# A nanobody against an Enterococcus DUF465 domain-containing protein

The target, a DUF465 domain-containing protein from Enterococcus: MNKEIEQRIAELREKYKELPPEKKAEWEHHIKKRNFLNYKKIELIKSELLRLEARRAQLELCDREKELGLIEKKITCKKEKLLRYLGKQLNQ

The starting nanobody, numbered sequentially rather than by an antibody scheme: QVQLQESGGGLVQAGGSLRLSCAASGRTLSDFDVGWYRQAPGKERELVATIYTIDITFYADSVRGRFTIARDNAKNTVYLQMNSLNPEDTAVYYCNAYPRPRHQPRGEHYWGQGTQVTVSS

Predicted complex (target, then binder):
């Protein structure tokens, strides 16, 4: 795990948690306005995560442990990518 | 260990609203990604909404605009506000908690026992 990425995520957690609700909506608006392609990438990653999360739950209910290892790696990779894109927007 | 208890389900007329609660004991939910799933008879359990540890929210297309997931760390509880309910929302609703991926102490996951939501026409 890259130590810089872990530090970045902790910083994002603090900045995002401190935002009042109207600022969170404003933040989403600014993402759309400043970088439409980056917004599209974020939405695609969110869509993929929803599918992977749903698949993970199904595999757990069916006790498919070998397949769980693969799905967990995919989810982790996508979460890291999401946080990197969100970090670029929050630091600007 | 984490124990999850859902509440707030019941019978409601179409167009009505309910708020589900997922209360945790043992550990704080602020360390977990929390999701709401639902399962109707004869169907697979489906993801409805999720909230990550950094409070980013995701919704299935079927509930977007009608349901809202929110976290209350002071009460160690995650809520699902369900508005504009229709009969197709009838299901047992379960909450689920996964540890945050960056602090992977153990890959533990937890399910609640479920709460029934019935929407009558």
């Amino acid at each position: 795990m890259n130590k810089e990425i872990e530090q970045r995520i902790a910083e994002l957690r603090e900045k995002y948690k401190e935002l009042p609700p109207e600022k969170k909506a404003e933040w989403e608006h600014h993402i759309k306005k400043r970088n439409f392609l980056n917004y599209k990438k974020i939405e695609l990653i969110k869509s993929e995560l929803l599918r992977l999360e749903a698949r993970r739950a199904q595999l757990e209910l069916c006790d498919r442990e070998k397949e769980l290892g693969l799905i967990e790696k995919k989810i982790t990779c996508k979460k890291e990518k999401l946080l990197r894109y969100l970090g670029k927007q929050l630091n600007q | 260990q984490v124990q999850l208890q859902e509440s707030g389900g019941g019978l409601v007329q179409a167009g009505g609203s309910l708020r589900l609660s997922c209360a945790a004991s043992g550990r704080t939910l602020s360390d977990f990604d929390v999701g709401w799933y639902r399962q109707a008879p004869g169907k697979e359990r489906e993801l409805v909404a999720t909230i990550y540890t950094i409070d980013i929210t995701f919704y299935a297309d079927s509930v977007r605009g009608r349901f809202t997931i929110a976290r209350d760390n002071a009460k160690n509880t995650v809520y699902l506000q369900m508005n504009s309910l229709n009969p197709e929302d009838t299901a047992v609703y379960y909450c689920n908690a996964y540890p945050r991926p960056r602090h992977q102490p153990r890959g533990e996951h937890y399910w609640g026992q479920g709460t029934q939501v019935t929407v009558s026409s």

All structures and outcomes here are computed rather than measured, with each effect resting on a score for the predicted interface.

## CDR2 and CDR3 against the target helices

The first variant combines I56W in CDR2 with Y98K in CDR3, and it is predicted to bind worse than the starting design. Binder I56 lies against target L86, while Y98 touches target R56 and hydrogen-bonds to E60. The variant cannot be placed reliably, so neither the added bulk nor the new charge can be singled out.

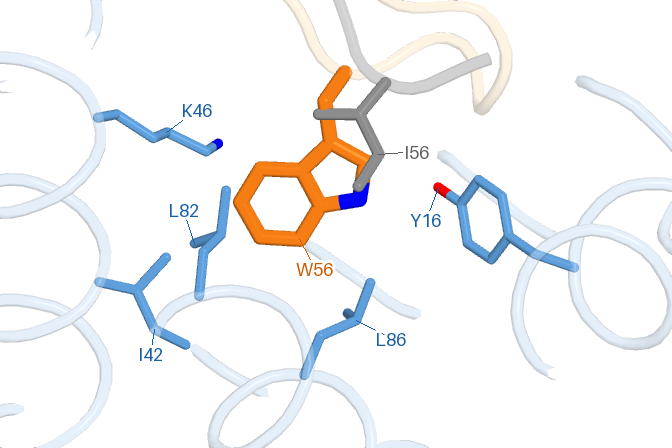
I56W near target Y16, L82 and L86, with the old side chain in gray, the new one in orange and target residues in blue. The close-ups each come from a single predicted structure, whose polar contacts are dashed; the description keeps to bonds found in a majority of the models.

Y59W, in CDR2, leaves the score about level. Both rings only graze target L50, so the larger one seems to have little to reach, and the starting design stays.

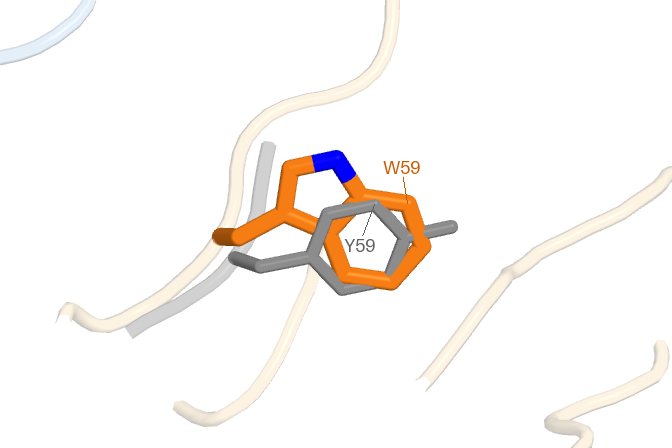
Y59W, with no target residue close enough to be drawn.

The CDR3 replacement H109Y is favored by the calculation. The histidine touches and hydrogen-bonds to target E60, whereas the tyrosine rests against R56, E60 and L68 and hydrogen-bonds to E72. Nearby, binder N96 gains a hydrogen bond to target R56, and W111 takes over from Y98 in bonding to E60. The larger ring probably helps by covering more of this patch. H109Y is carried forward in the best design so far.

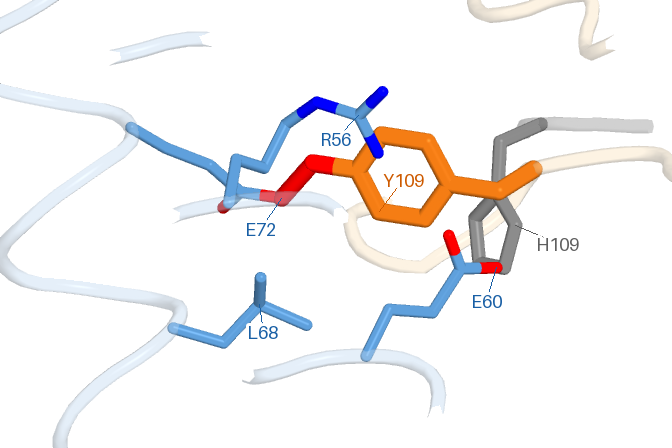
H109Y with target R56, E60, L68 and E72.

## Around target E53, K79 and their neighbors

Pairing Y52F in CDR2 with P101L in CDR3 gives a variant that is inferior by the score. Binder Y52 lies on target K79 and hydrogen-bonds to E53. Phenylalanine keeps K79 and touches L49, but has no hydroxyl for the bond, and binder W111 also loses target L61. Position 101 makes no lasting contact in either form, which points to Y52F without proving it.

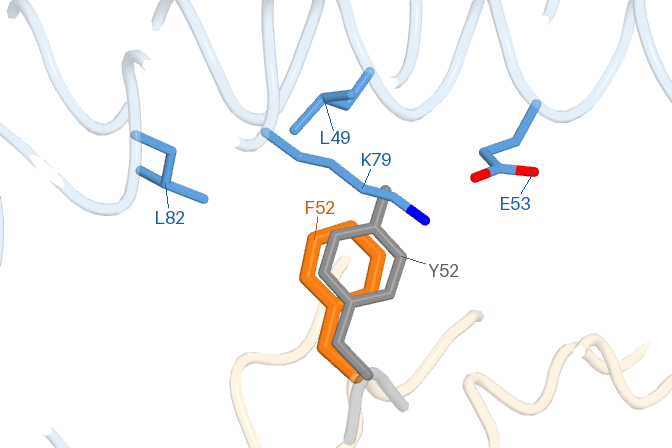
Y52F with target L49, E53, K79 and L82.

F58R in CDR2, together with H103Y in CDR3, is strongly disfavored by the calculation. Binder F58 sits on target K46 and L49, while H103 has no regular partner, and the variant yields no dependable complex. An arginine beside a lysine and a leucine is a plausible mismatch, though the replacements are not separated.

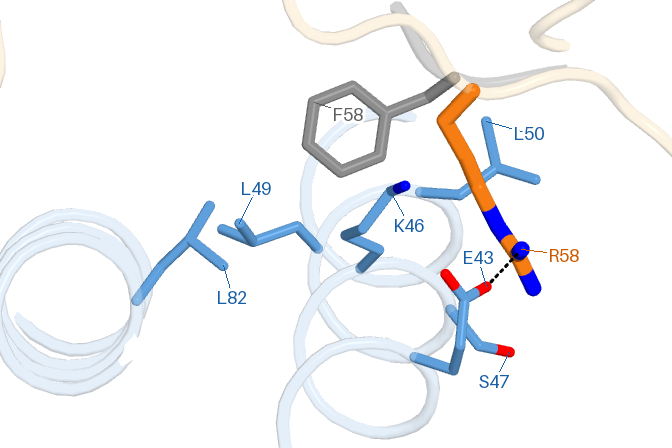
F58R with target E43, K46, L49 and L50.

With Y52T and the CDR3 replacement R106T, the nanobody is predicted to bind far worse. Its position on the target becomes uncertain. Threonine is probably too short to cover target K79 and reach E53 as the tyrosine does, whereas binder R106 has no consistent contact to lose at this stage.

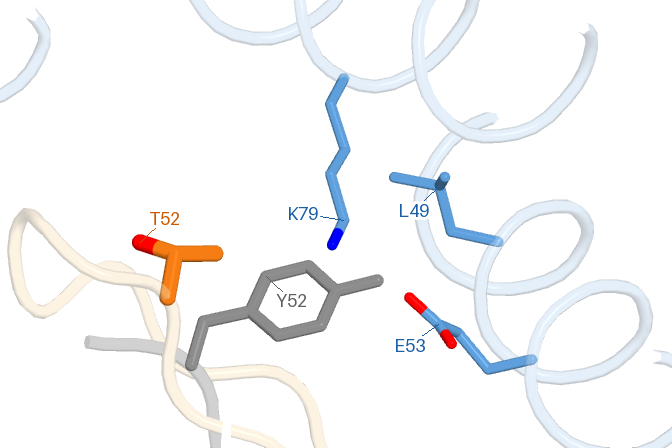
Y52T with target L49, E53 and K79.

Y98W and R102L, both in CDR3, are computed to be roughly neutral and are not kept. The tryptophan retains the tyrosine's contact with target R56 and adds E72, but the leucine only brushes target T76, where the arginine rested. Binder T57 gains a backbone hydrogen bond to target K46, and E44 replaces R45 in bonding to target Q58. Gains and losses may simply cancel.

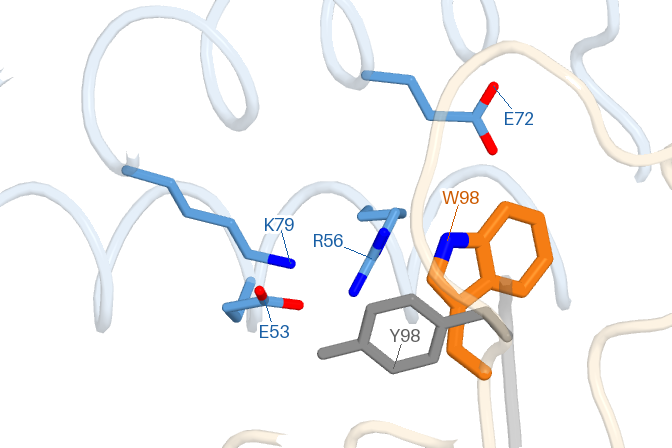
Y98W with target E53, R56, E72 and K79.

D33L, in CDR1, is computed to be highly unfavorable. Binder D33 sits near the like charge of target E53, which might look like a flaw, but it also forms a salt bridge with K79. With leucine, no reliable binding mode emerges, suggesting that the bridge is worth more than the repulsion costs.

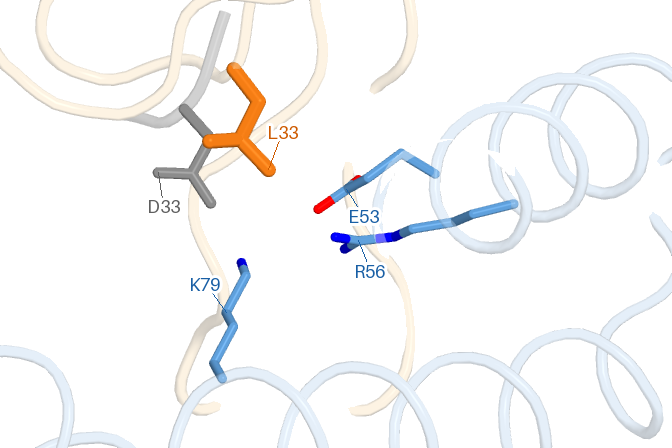
D33L with target E53, R56 and K79.

Y52F on its own is predicted to bind worse than the best design so far. The ring still lies on target K79 and now touches L82, but the hydrogen bond to E53 is gone, and binder R100 comes close to the like-charged target R13. Since the replacement removes only the hydroxyl, that group appears to matter.

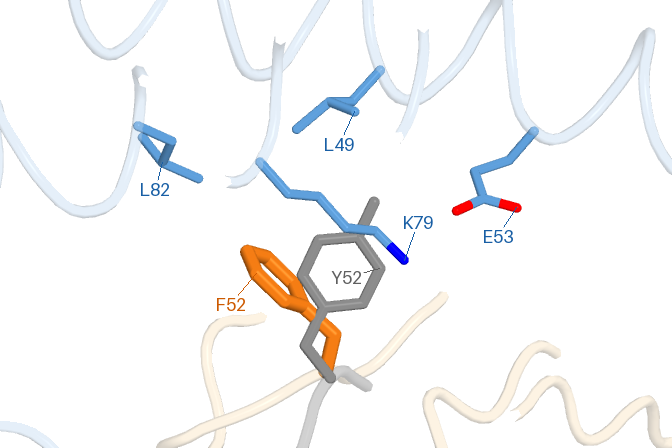
Y52F with target L49, E53, K79 and L82.

The CDR2 pair Y52R and Y59F is far inferior by the score. No trustworthy complex is modelled. Binder position 59 hardly meets target L50 and has already tolerated tryptophan, so suspicion falls on the arginine, which removes the ring and brings positive charge toward target K79.

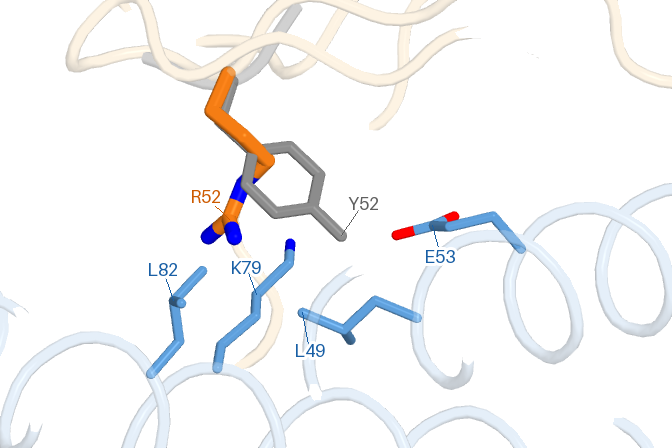
Y52R laid onto the earlier design's pose, with target L49, E53, K79 and L82.

## CDR2 and the outer part of CDR3

T53I with F58S, both in CDR2, is predicted to bind about as well as the best design so far, which stays. The isoleucine reaches target R13, where threonine had no steady partner, while the serine keeps K46 and gives up L49. Binder I56 and the T57 backbone also engage target K46, but Y52 loses its bond to E53 and Y109 leaves L68. Those losses can apparently be offset.

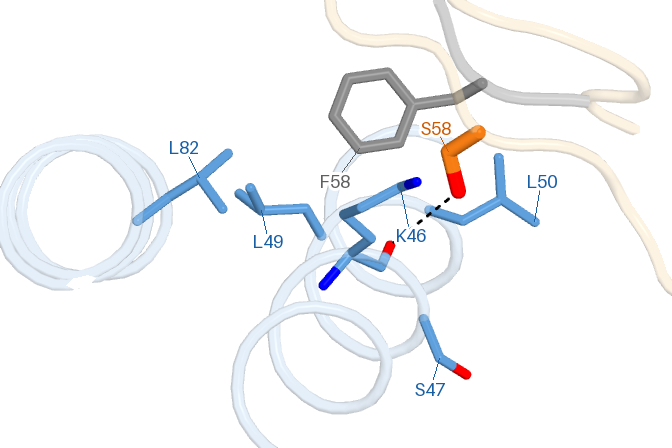
F58S with target K46, L49 and L50.

The calculation is essentially indifferent to Q104R in CDR3. Neither side chain holds a contact with the target, yet the nanobody shifts. Binder Y98 regains target E60, while Y109 loses L68 and E72 and N96 loses R56. The replacement is not retained.

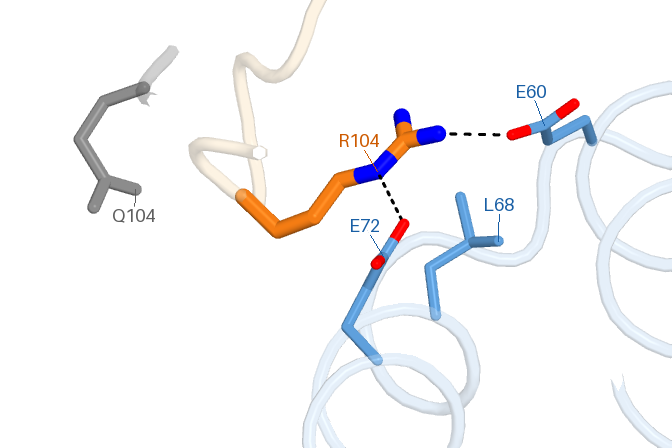
Q104R with target E60, L68 and E72, the old binder laid onto the new pose.

Y52W is disfavored by the calculation. Tryptophan preserves the hydrogen bond to target E53 and the contact with K79, and adds L49 and L82. However, the nanobody moves, and binder N96 loses its bond to target R56. The hydrogen bond alone is evidently not enough, and the larger ring may fit only by displacing the rest of the binder.

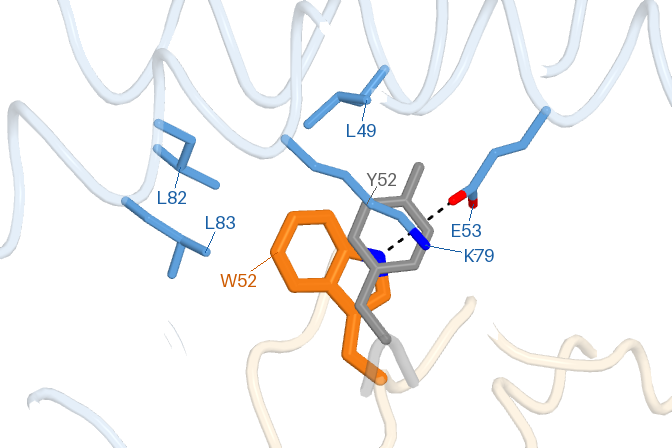
Y52W with target L49, E53, K79, L82 and L83.

A variant with Y52R and the CDR3 replacement G107R is predicted to bind much worse. Binder G107 has no stable contact, although replacing a glycine could alter the loop. No convincing placement is found, as with the other Y52R variant, which again implicates the exchange of tyrosine for arginine beside target E53 and K79.

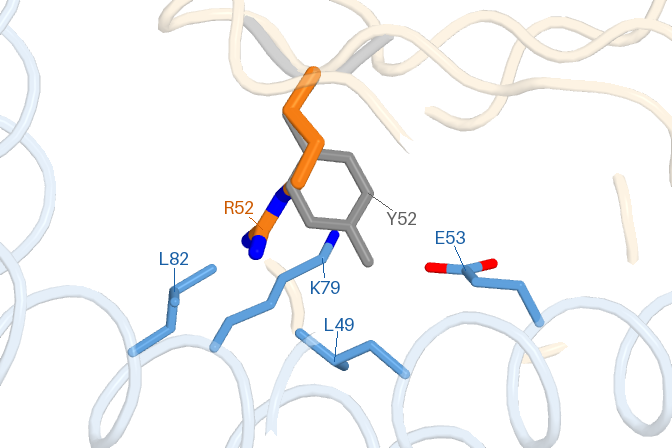
Y52R laid onto the earlier design's pose, with target L49, E53, K79 and L82.

Y52N alone is computed to be very unfavorable. Asparagine can form hydrogen bonds, but it lacks the reach and flat face that tyrosine offers target E53 and K79, and the complex is no longer well defined. Set beside the milder losses with phenylalanine and tryptophan, this suggests that the ring matters most, with the hydroxyl and exact size refining the fit.

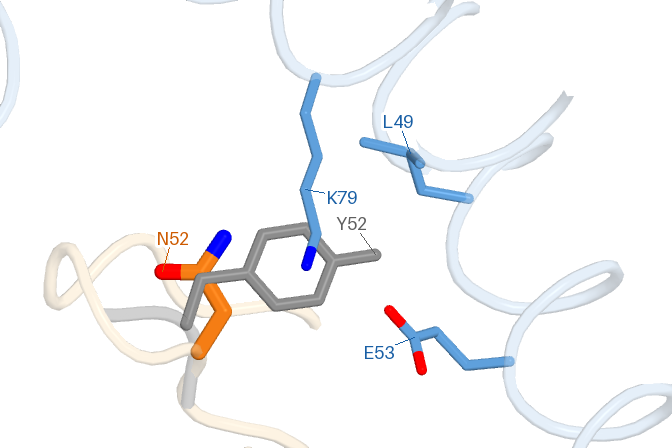
Y52N with target L49, E53 and K79.

Y109F is about equal by the score, and the tyrosine stays. Phenylalanine keeps only target E60, losing R56, L68 and the hydrogen bond to E72, while binder N96 and R45 lose hydrogen bonds too. The contacts do not explain why this costs so little, but the advantage over histidine seems not to depend on the hydroxyl.

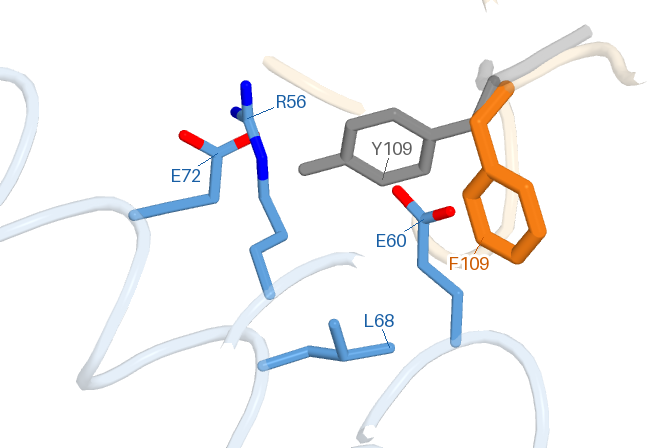
Y109F with target R56, E60, L68 and E72.

## The CDR2 turn and the central helical face

I54T and D55G, in the turn of CDR2, are together predicted to bind better. The isoleucine only skims target L83, and the aspartate and both new residues lack persistent contacts. Elsewhere, binder R64 gains a salt bridge with target E43, F58 reaches E53 and N96 bonds to E60, while Y109 loses its bond to E72. Glycine may let the turn settle differently, but neither replacement can be credited alone. Both join the best design so far.

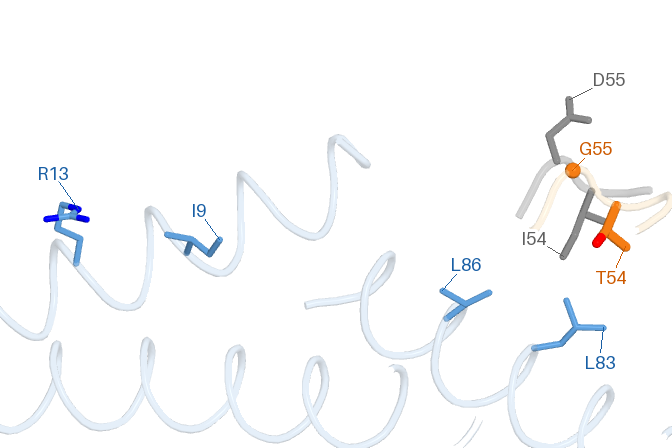
I54T and D55G with target I9, R13, L83 and L86.

F58L in CDR2, combined with P99R in CDR3, is superior by the score. Leucine keeps the phenylalanine's contacts with target K46, L49 and L50, a good match for an aliphatic side chain, and lets go of E53. Position 99 has no settled contact before or after, but neighboring R100 gains a salt bridge with target E72, perhaps because removing proline frees the loop. Binder E44 bonds to target Q58 and Y109 touches R56, while Y37 and N96 lose hydrogen bonds. The pair is carried forward, with the credit unresolved.

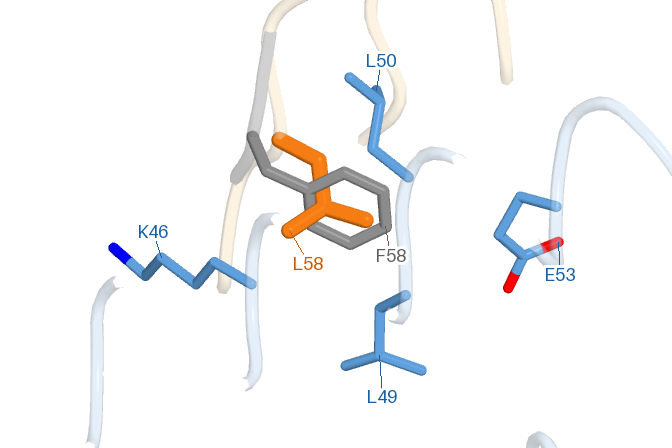
F58L with target K46, L49, L50 and E53, the old binder laid onto the new pose.

D33V is computed to be unfavorable. Valine barely meets target E53 and cannot form the aspartate's salt bridge with K79. Binder R100 also loses its bridge to target E72 and R45 leaves L61, while Y98 bonds to E72 and R106 switches from E65 to D63. As with leucine, the missing carboxylate is the likely cause.

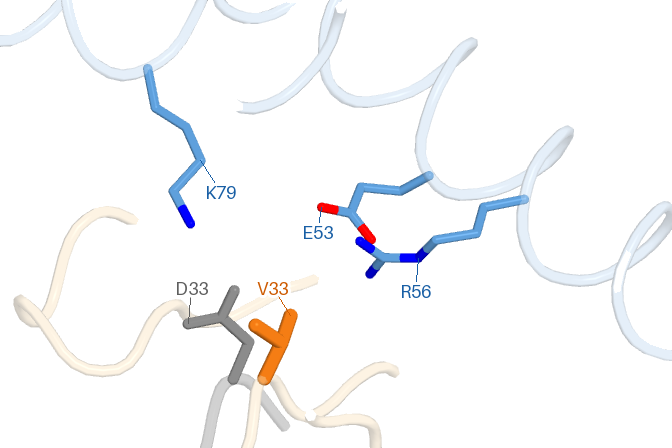
D33V with target E53, R56 and K79.

## What the predictions favor on this target

The best design overall carries I54T, D55G, F58L, P99R and H109Y. It is predicted to bind far better than the start, with a confidently modelled interface: QVQLQESGGGLVQAGGSLRLSCAASGRTLSDFDVGWYRQAPGKERELVATIYTTGITLYADSVRGRFTIARDNAKNTVYLQMNSLNPEDTAVYYCNAYRRPRHQPRGEYYWGQGTQVTVSS

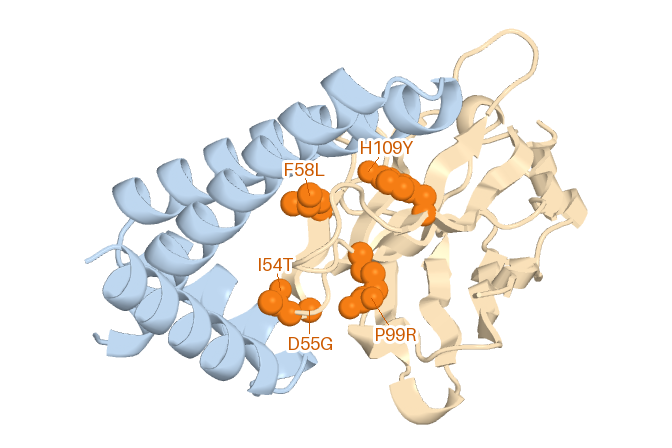
The final complex, with the target in pale blue, the binder in pale orange and side chains that differ from the start as orange spheres.

The predictions favor aspartate at binder position 33 and tyrosine at 52, facing target K79 and E53. Avoid nonpolar replacements at 33, and short or positively charged ones at 52, where even the other aromatics tried fall short.

At binder position 109, tyrosine or phenylalanine is favored against target E60. At 58, leucine or phenylalanine suits target K46, L49 and L50, while arginine is suspect. The small residues T54 and G55 are favored as a pair, and in the final model T54 touches target R13 and bonds to K24 through the backbone. Binder I56 lies on target Y16, L82 and L86, and Y98 on R56 and E72; the variant with tryptophan and lysine at these respective positions is disfavored.

The nanobody's Y37, R45, L47 and W111 cover target L50, A54, A57 and L61, and its R64, R100 and R106 pair with target E43, E72 and E65, though none of these positions is tested alone. Enlarging side chains that scarcely reach the target, as at binder positions 59 and 104, brings no predicted gain.